Mutating a nanobody against a TusA family sulfurtransferase

The target was a sulfurtransferase TusA family protein from Bacillota.

Target sequence: MREIDARGLSCPEPVMQVNMALKAFPGEELKILVSEAHSYHNVEDLLKDKKIAYEGKELEEHYEIIARP

Starting nanobody, numbered sequentially along the chain: QVQLVESGGGSVQAGGSLRLSCAASGSTSSLGTMGWFRQAPGKEREGVAALNAFSGRTYYADSVKGRFTVSLDNAKNTVYLQMNSLKPEDTALYYCAATAIALTGALSVDDYAYWGQGTQVTVSA

Folding the sequences together gives this model.
């Protein structure tokens, strides 16, 4: 599992980070950290569009997504 | 397309210090993680230190914690490795590496897309 720390990045940077990670680490599980709800929903939409299974949760100070390509 | 150029290598006595520099050029506007690796003769290339350029978080191999410090000058697109309390076992060819992806704990060779040519560090007993 590779961890992408996109906390503090503004839209569209978190989605760009996830796209790059999916290309660089094909088939690997990704843990994705984002700070804002907009980034969280945009990453969810990206994963849905690519038909990638994921689990997301809101934590106290950020959001976490585990993507299982 | 990113080019990485290391400098600052040399020979020192044990207990001495060196500062390595790695200047990045080309499409550098979104480099997310930069790291330092080393390869001693007859050994595999190993991760030494890494820095997430967005968060400023740093990561170190256990063998260098407390002695080495990685830092970044964003204005110059240059990452540094300050090496203090050097030991003969730190002798190696040191490589700078970079990726556009903002990774945590990026001390594996396959984390990185771009590599420099290396700079030699030799520590005498």
């Amino acid at each position: 599992m590779r961890e992408i720390d996109a906390r503090g990045l503004s839209c569209p940077e978190p989605v760009m980070q996830v796209n790059m990670a999916l290309k660089a680490f094909p088939g690997e599980e990704l843990k994705i950290l984002v700070s804002e709800a907009h980034s969280y929903h945009n990453v969810e939409d990206l994963l849905k569009d690519k038909k990638i299974a994921y689990e997301g949760k809101e934590l106290e100070e950020h959001y976490e997504i585990i993507a299982r390509p | 397309q990113v080019q990485l150029v290391e400098s600052g290598g040399g020979s020192v006595q044990a207990g001495g210090s060196l500062r390595l520099s790695c200047a990045a050029s080309g499409s550098t506007s979104s480099l997310g993680t930069m790291g330092w690796f080393r390869q001693a003769p007859g050994k595999e290339r190993e991760g030494v230190a890494a820095l997430n350029a967005f968060s400023g978080r740093t990561y170190y191999a256990d063998s260098v914690k407390g002695r080495f410090t990685v830092s970044l000058d964003n204005a110059k697109n240059t990452v540094y490795l300050q090496m203090n309390s050097l030991k003969p076992e730190d002798t190696a060819l040191y490589y700078c590496a970079a990726t556009a992806i903002a990774l945590t704990g990026a001390l594996s060779v396959d984390d990185y897309a771009y590599w420099g040519q290396g700079t030699q560090v030799t520590v005498s007993a």

All structures and effects on binding described here came from computation rather than measurement.

1. Predicted binding by the I101P mutant fell far below that of the starting design, which served as the reference. I101, in the binder's CDR3 loop, had rested against the target's M20, A21 and F25, a hydrophobic patch well suited to isoleucine. With proline there, the nanobody could not be placed reliably on the target. Proline offers less reach and restricts the backbone, so it may have both uncovered the patch and distorted the loop.

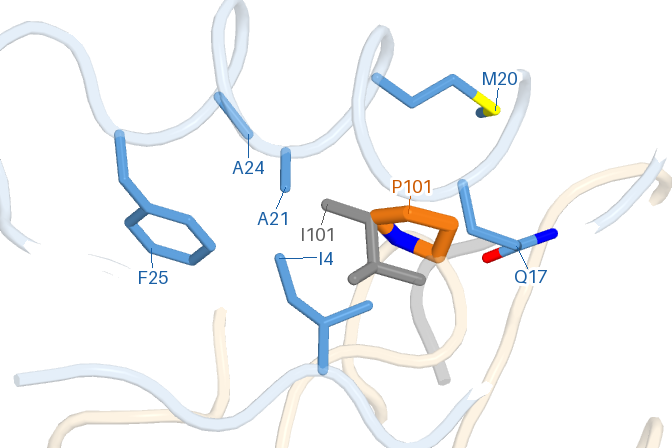
The I101P site, with the old side chain in gray, the new one in orange and target residues, including M20, A21 and F25, in blue. In every panel, a dashed line is a polar contact in that particular model; the description keeps to bonds found in a majority of the models.

2. When A102P was applied to the binder, computed binding went down sharply. The backbone of A102, also in CDR3, had formed hydrogen bonds with the backbone of target D5 and with target Q17. The mutant gave no dependable structure of the complex. Proline lacks an amide hydrogen and fits poorly into paired strands, which probably mattered at a position that bound through its main chain.

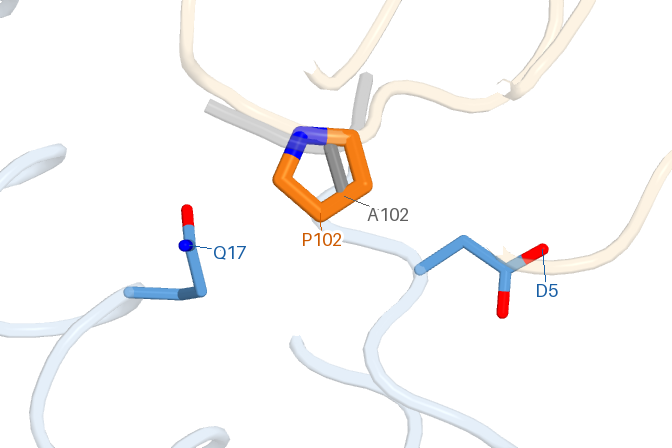
A102P shown beside target residues D5 and Q17.

3. L103S made the nanobody bind the target far worse in the prediction. This CDR3 leucine had only grazed the target's E3, I4 and F25, yet with serine no convincing binding mode emerged. Such light contacts did not explain so large a loss, although the leucine's nonpolar bulk may have helped to hold the loop in shape.

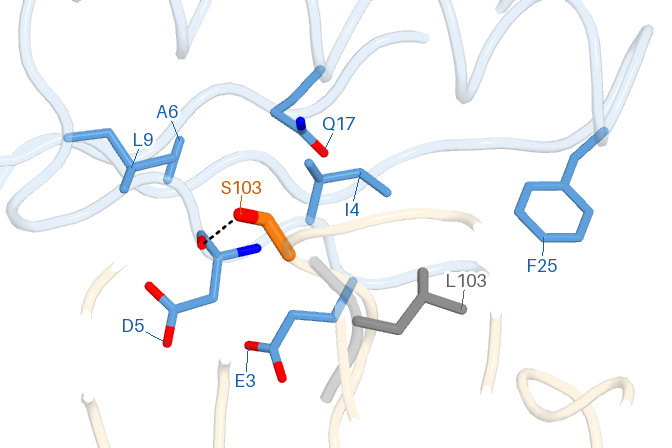
L103S with target residues including E3, I4 and F25.

4. Modelled binding by the I101V mutant resembled that of the reference, so isoleucine stayed. Valine covered the same target residues, M20, A21 and F25, while the binder's T104 picked up a contact with target D5. Valine is one carbon smaller than isoleucine but likewise hydrophobic and branched at the beta carbon, which apparently sufficed for this patch.

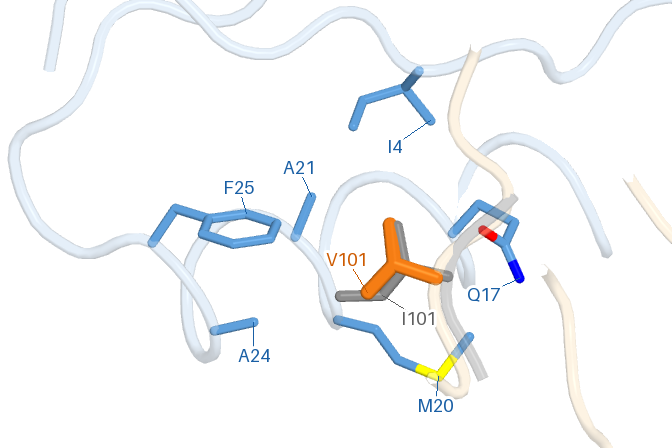
I101V and the target surface around M20, A21 and F25.

5. With A102I, predicted binding rose greatly, and this mutant became the reference. Isoleucine preserved the backbone hydrogen bonds that alanine had made to target D5 and Q17, and added packing against the target's D5, L9 and Q17. The likely reason for the gain was that alanine's methyl group had left room that a larger aliphatic side chain could fill without disturbing the main chain.

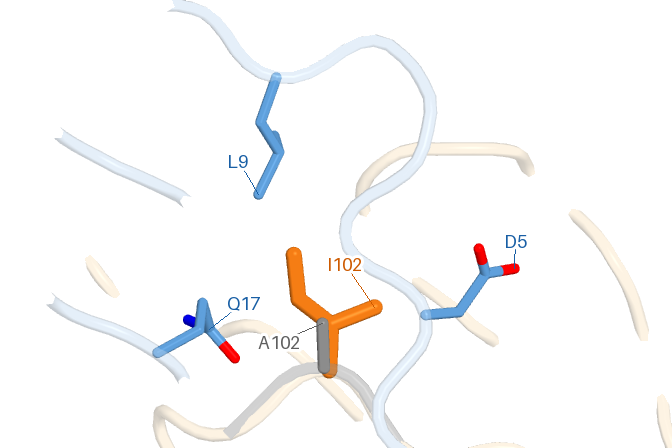
A102I among target residues D5, L9 and Q17.

6. I101W, added to the A102I reference, made the nanobody a far weaker predicted binder. Isoleucine had lain against target M20, A21 and F25, whereas the tryptophan mutant had no well-defined position on the target. Hydrophobicity alone seemed insufficient here: the large, rigid indole ring probably could not fit where isoleucine and valine had.

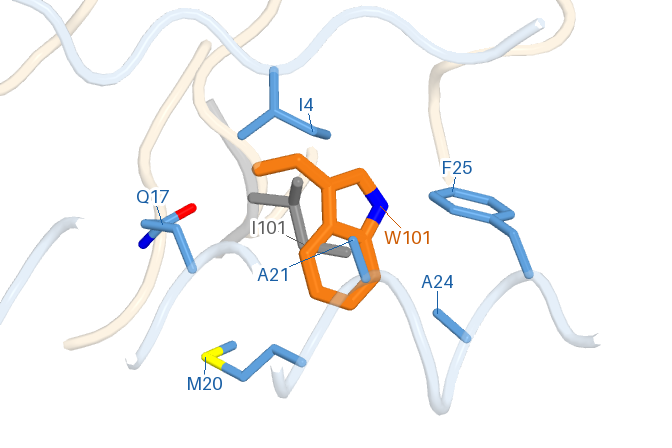
I101W alongside target residues M20, A21, A24 and F25.

7. Computed binding by the F54Q mutant was about level with that of the reference, and the mutation was not kept. F54, in the binder's CDR2 loop, had leaned on target G8 and L9, and glutamine retained only the contact with L9. That a polar side chain could stand in for the ring suggested that aromatic packing contributed little at this spot.

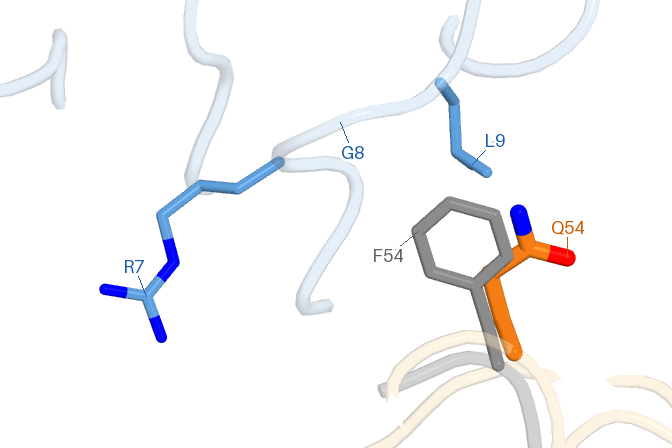
F54Q next to target residues R7, G8 and L9.

8. When I101T was introduced, expected binding dropped steeply. Threonine gave up the packing against target M20, A21 and F25 and instead made a backbone hydrogen bond to target Q17. Its neighbours changed too: binder A100 lost its contacts with target Q17 and M20, and binder I102 left target L9. New hydrogen bonds from binder N52 and Y59 to target D5, and contact between binder R57 and target R7, did not compensate. Threonine has nearly the shape of the tolerated valine, so its polar hydroxyl was the probable cause.

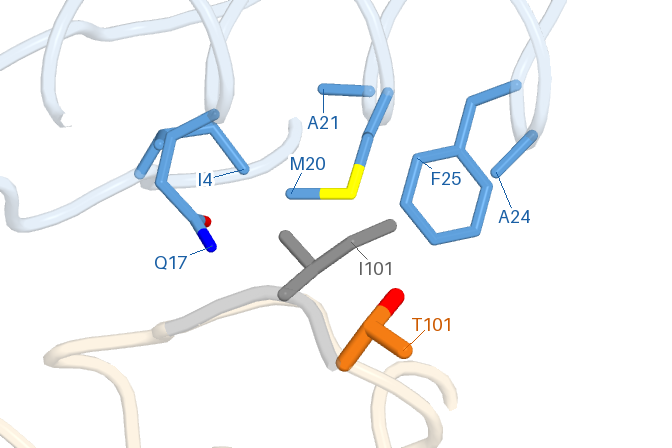
I101T with the target's Q17, M20, A21 and F25.

9. T104D made the nanobody bind worse, according to the calculation. T104, in CDR3, had paired its backbone with that of target E3, formed a further hydrogen bond to E3, and touched both E3 and target D5. Aspartate kept the backbone pairing and the packing, but lost the additional hydrogen bond and set a negative charge beside those acidic residues. Repulsion, together with the missing bond, plausibly accounted for the decline.

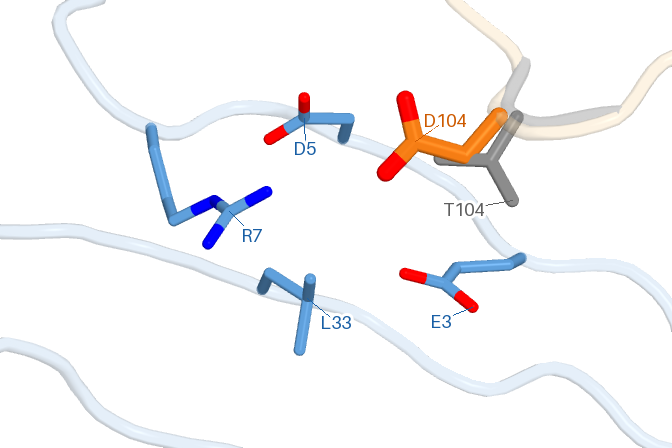
T104D near target residues E3, D5, R7 and L33.

10. Predicted binding by the L103Q mutant trailed that of the reference. In the reference, leucine sat against target F25, and glutamine did the same, but the binder's adjacent I101 lost contact with target A21. Taken with the serine result, this suggested that position 103 needed a nonpolar side chain, both as a partner for the aromatic ring and perhaps as a support for the loop.

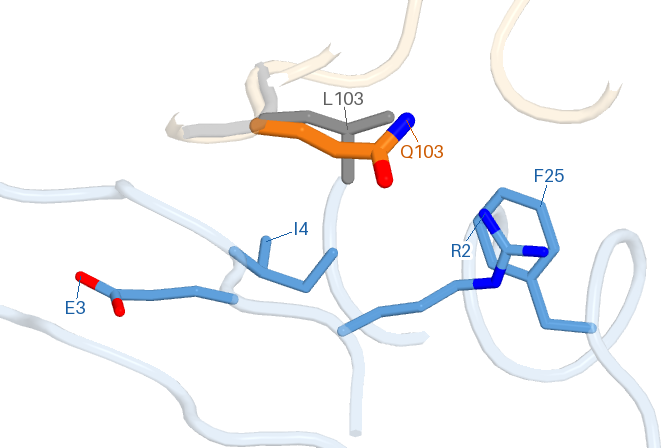
L103Q beside the target's R2, E3, I4 and F25.

11. Once G105N was applied, modelled binding went down by a wide margin. G105, in CDR3, had made no consistent contact with the target, and the mutant complex was too uncertain to interpret, so contacts offered no explanation. Glycine can adopt backbone angles and fit spaces that other residues cannot, and the loop may have relied on that.

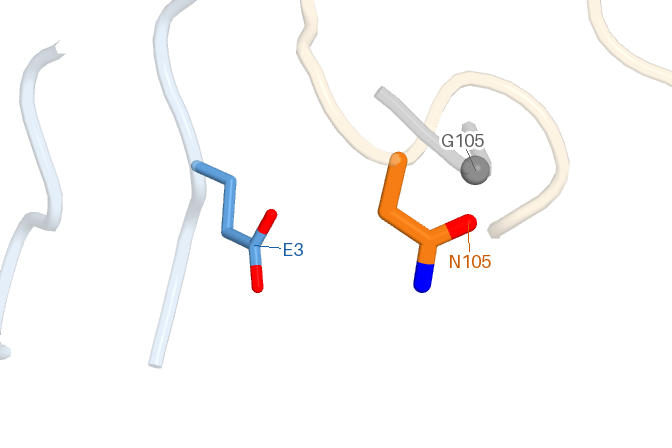
G105N shown with target residue E3.

12. I101F left the nanobody binding far more weakly in the prediction. Isoleucine's fit against target M20, A21 and F25 gave way to a complex with no trustworthy arrangement. As with tryptophan, the inference was that a broad, flat ring did not suit a space that accepted compact aliphatic side chains.

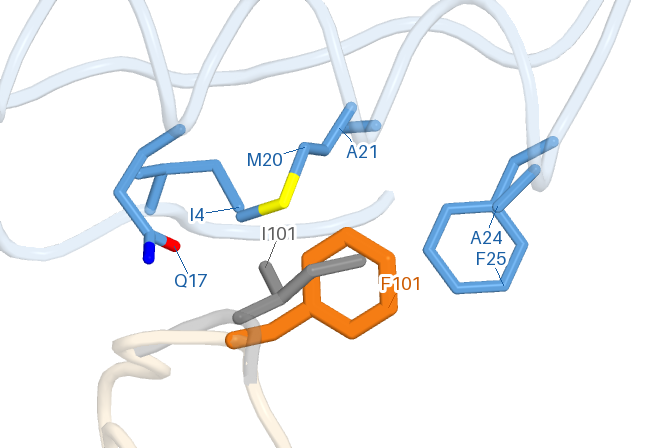
I101F and nearby target residues, including M20, A21 and F25.

13. Computed binding by the N52K mutant lagged far behind that of the reference. N52, in CDR2, had only brushed target D5. Although lysine could in principle pair with that aspartate, no credible bound structure was obtained. The slight original contact did not account for the loss; possibly the long, charged side chain had no room between the binder's loops and the target.

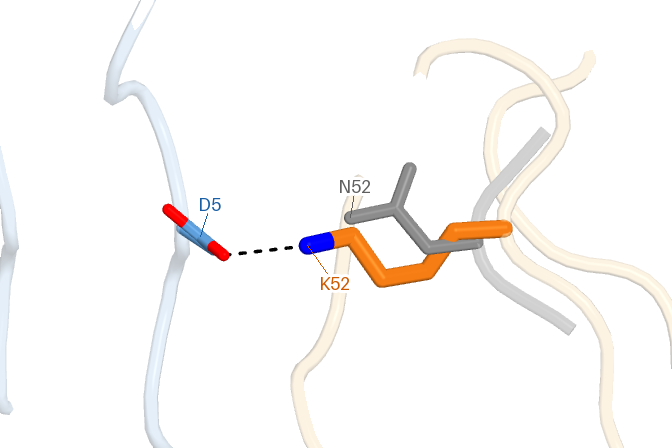
N52K shown with target residue D5.

14. When F54R was applied, predicted binding went up, and F54R/A102I became the reference. The phenylalanine's packing against target G8 and L9 was replaced by a salt bridge from arginine to target E13. Since neutral glutamine had made no real difference here, the benefit probably came from a positive charge on a side chain long enough to reach the glutamate, rather than from removal of the ring.

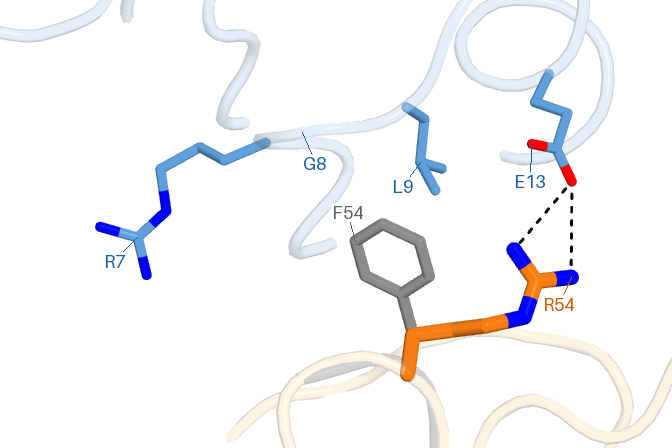
F54R with target residues R7, G8, L9 and E13.

15. D111E made no appreciable difference to modelled binding and was not carried forward. This CDR3 residue formed a salt bridge with target R2 as either aspartate or glutamate. The longer glutamate also reached target F25, and binder D110 gained a salt bridge to R2, but binder I101 lost its contact with F25. These changes may have offset one another around an essentially conserved charge pair.

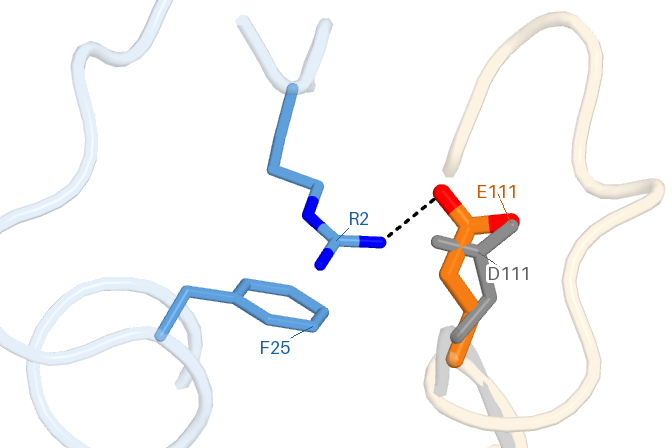
D111E beside target residues R2 and F25.

16. Predicted binding by the T104N mutant surpassed that of the reference, and the mutation was kept. Asparagine maintained threonine's backbone pairing, additional hydrogen bond and packing with target E3, and extended both hydrogen bonding and packing to target D5. Elsewhere, binder N52 gained a hydrogen bond to D5 and binder L103 met target I4, while binder R57 lost its salt bridge to D5. Asparagine resembles aspartate in size but is neutral and can donate hydrogen bonds, which likely explained their opposite effects beside these carboxylates.

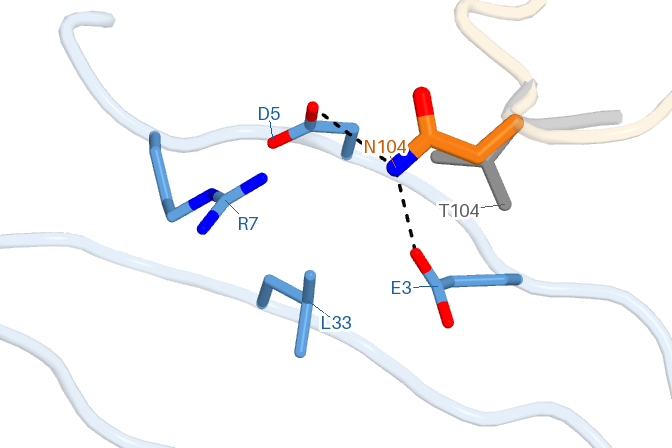
T104N among target residues E3, D5, R7 and L33.

The best design overall was F54R/A102I/T104N. It was predicted to bind far better than the starting nanobody, and its interface was modelled with confidence.

Final sequence: QVQLVESGGGSVQAGGSLRLSCAASGSTSSLGTMGWFRQAPGKEREGVAALNARSGRTYYADSVKGRFTVSLDNAKNTVYLQMNSLKPEDTALYYCAATAIILNGALSVDDYAYWGQGTQVTVSA

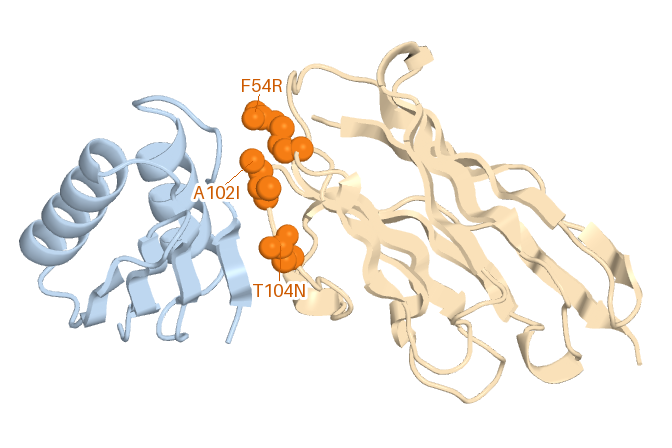
The whole final complex, with the target in pale blue, the binder in pale orange and the side chains introduced by F54R/A102I/T104N as orange spheres.

Overall, the predictions favored a binder whose CDR3 paired its backbone with the target's strand, through position 102 to target D5 and position 104 to target E3, with the backbone at 100 and 102 also bonding to target Q17. Along this stretch they favored a compact, branched hydrophobic residue at 101, isoleucine or valine, for the target's M20, A21 and F25; isoleucine at 102 to fill the space by target D5, L9 and Q17; and leucine at 103 against target I4 and F25.

Around that core, they favored polar groups that complemented the target: asparagine at 104 as a neutral donor to E3 and D5, asparagine at 52 for D5, arginine at 54 for E13, and either acidic residue at 111 for R2. They disfavored binders with proline at 101 or 102, an aromatic ring or threonine at 101, polar replacements at 103, a negative charge at 104, lysine at 52, or asparagine in place of the glycine at 105.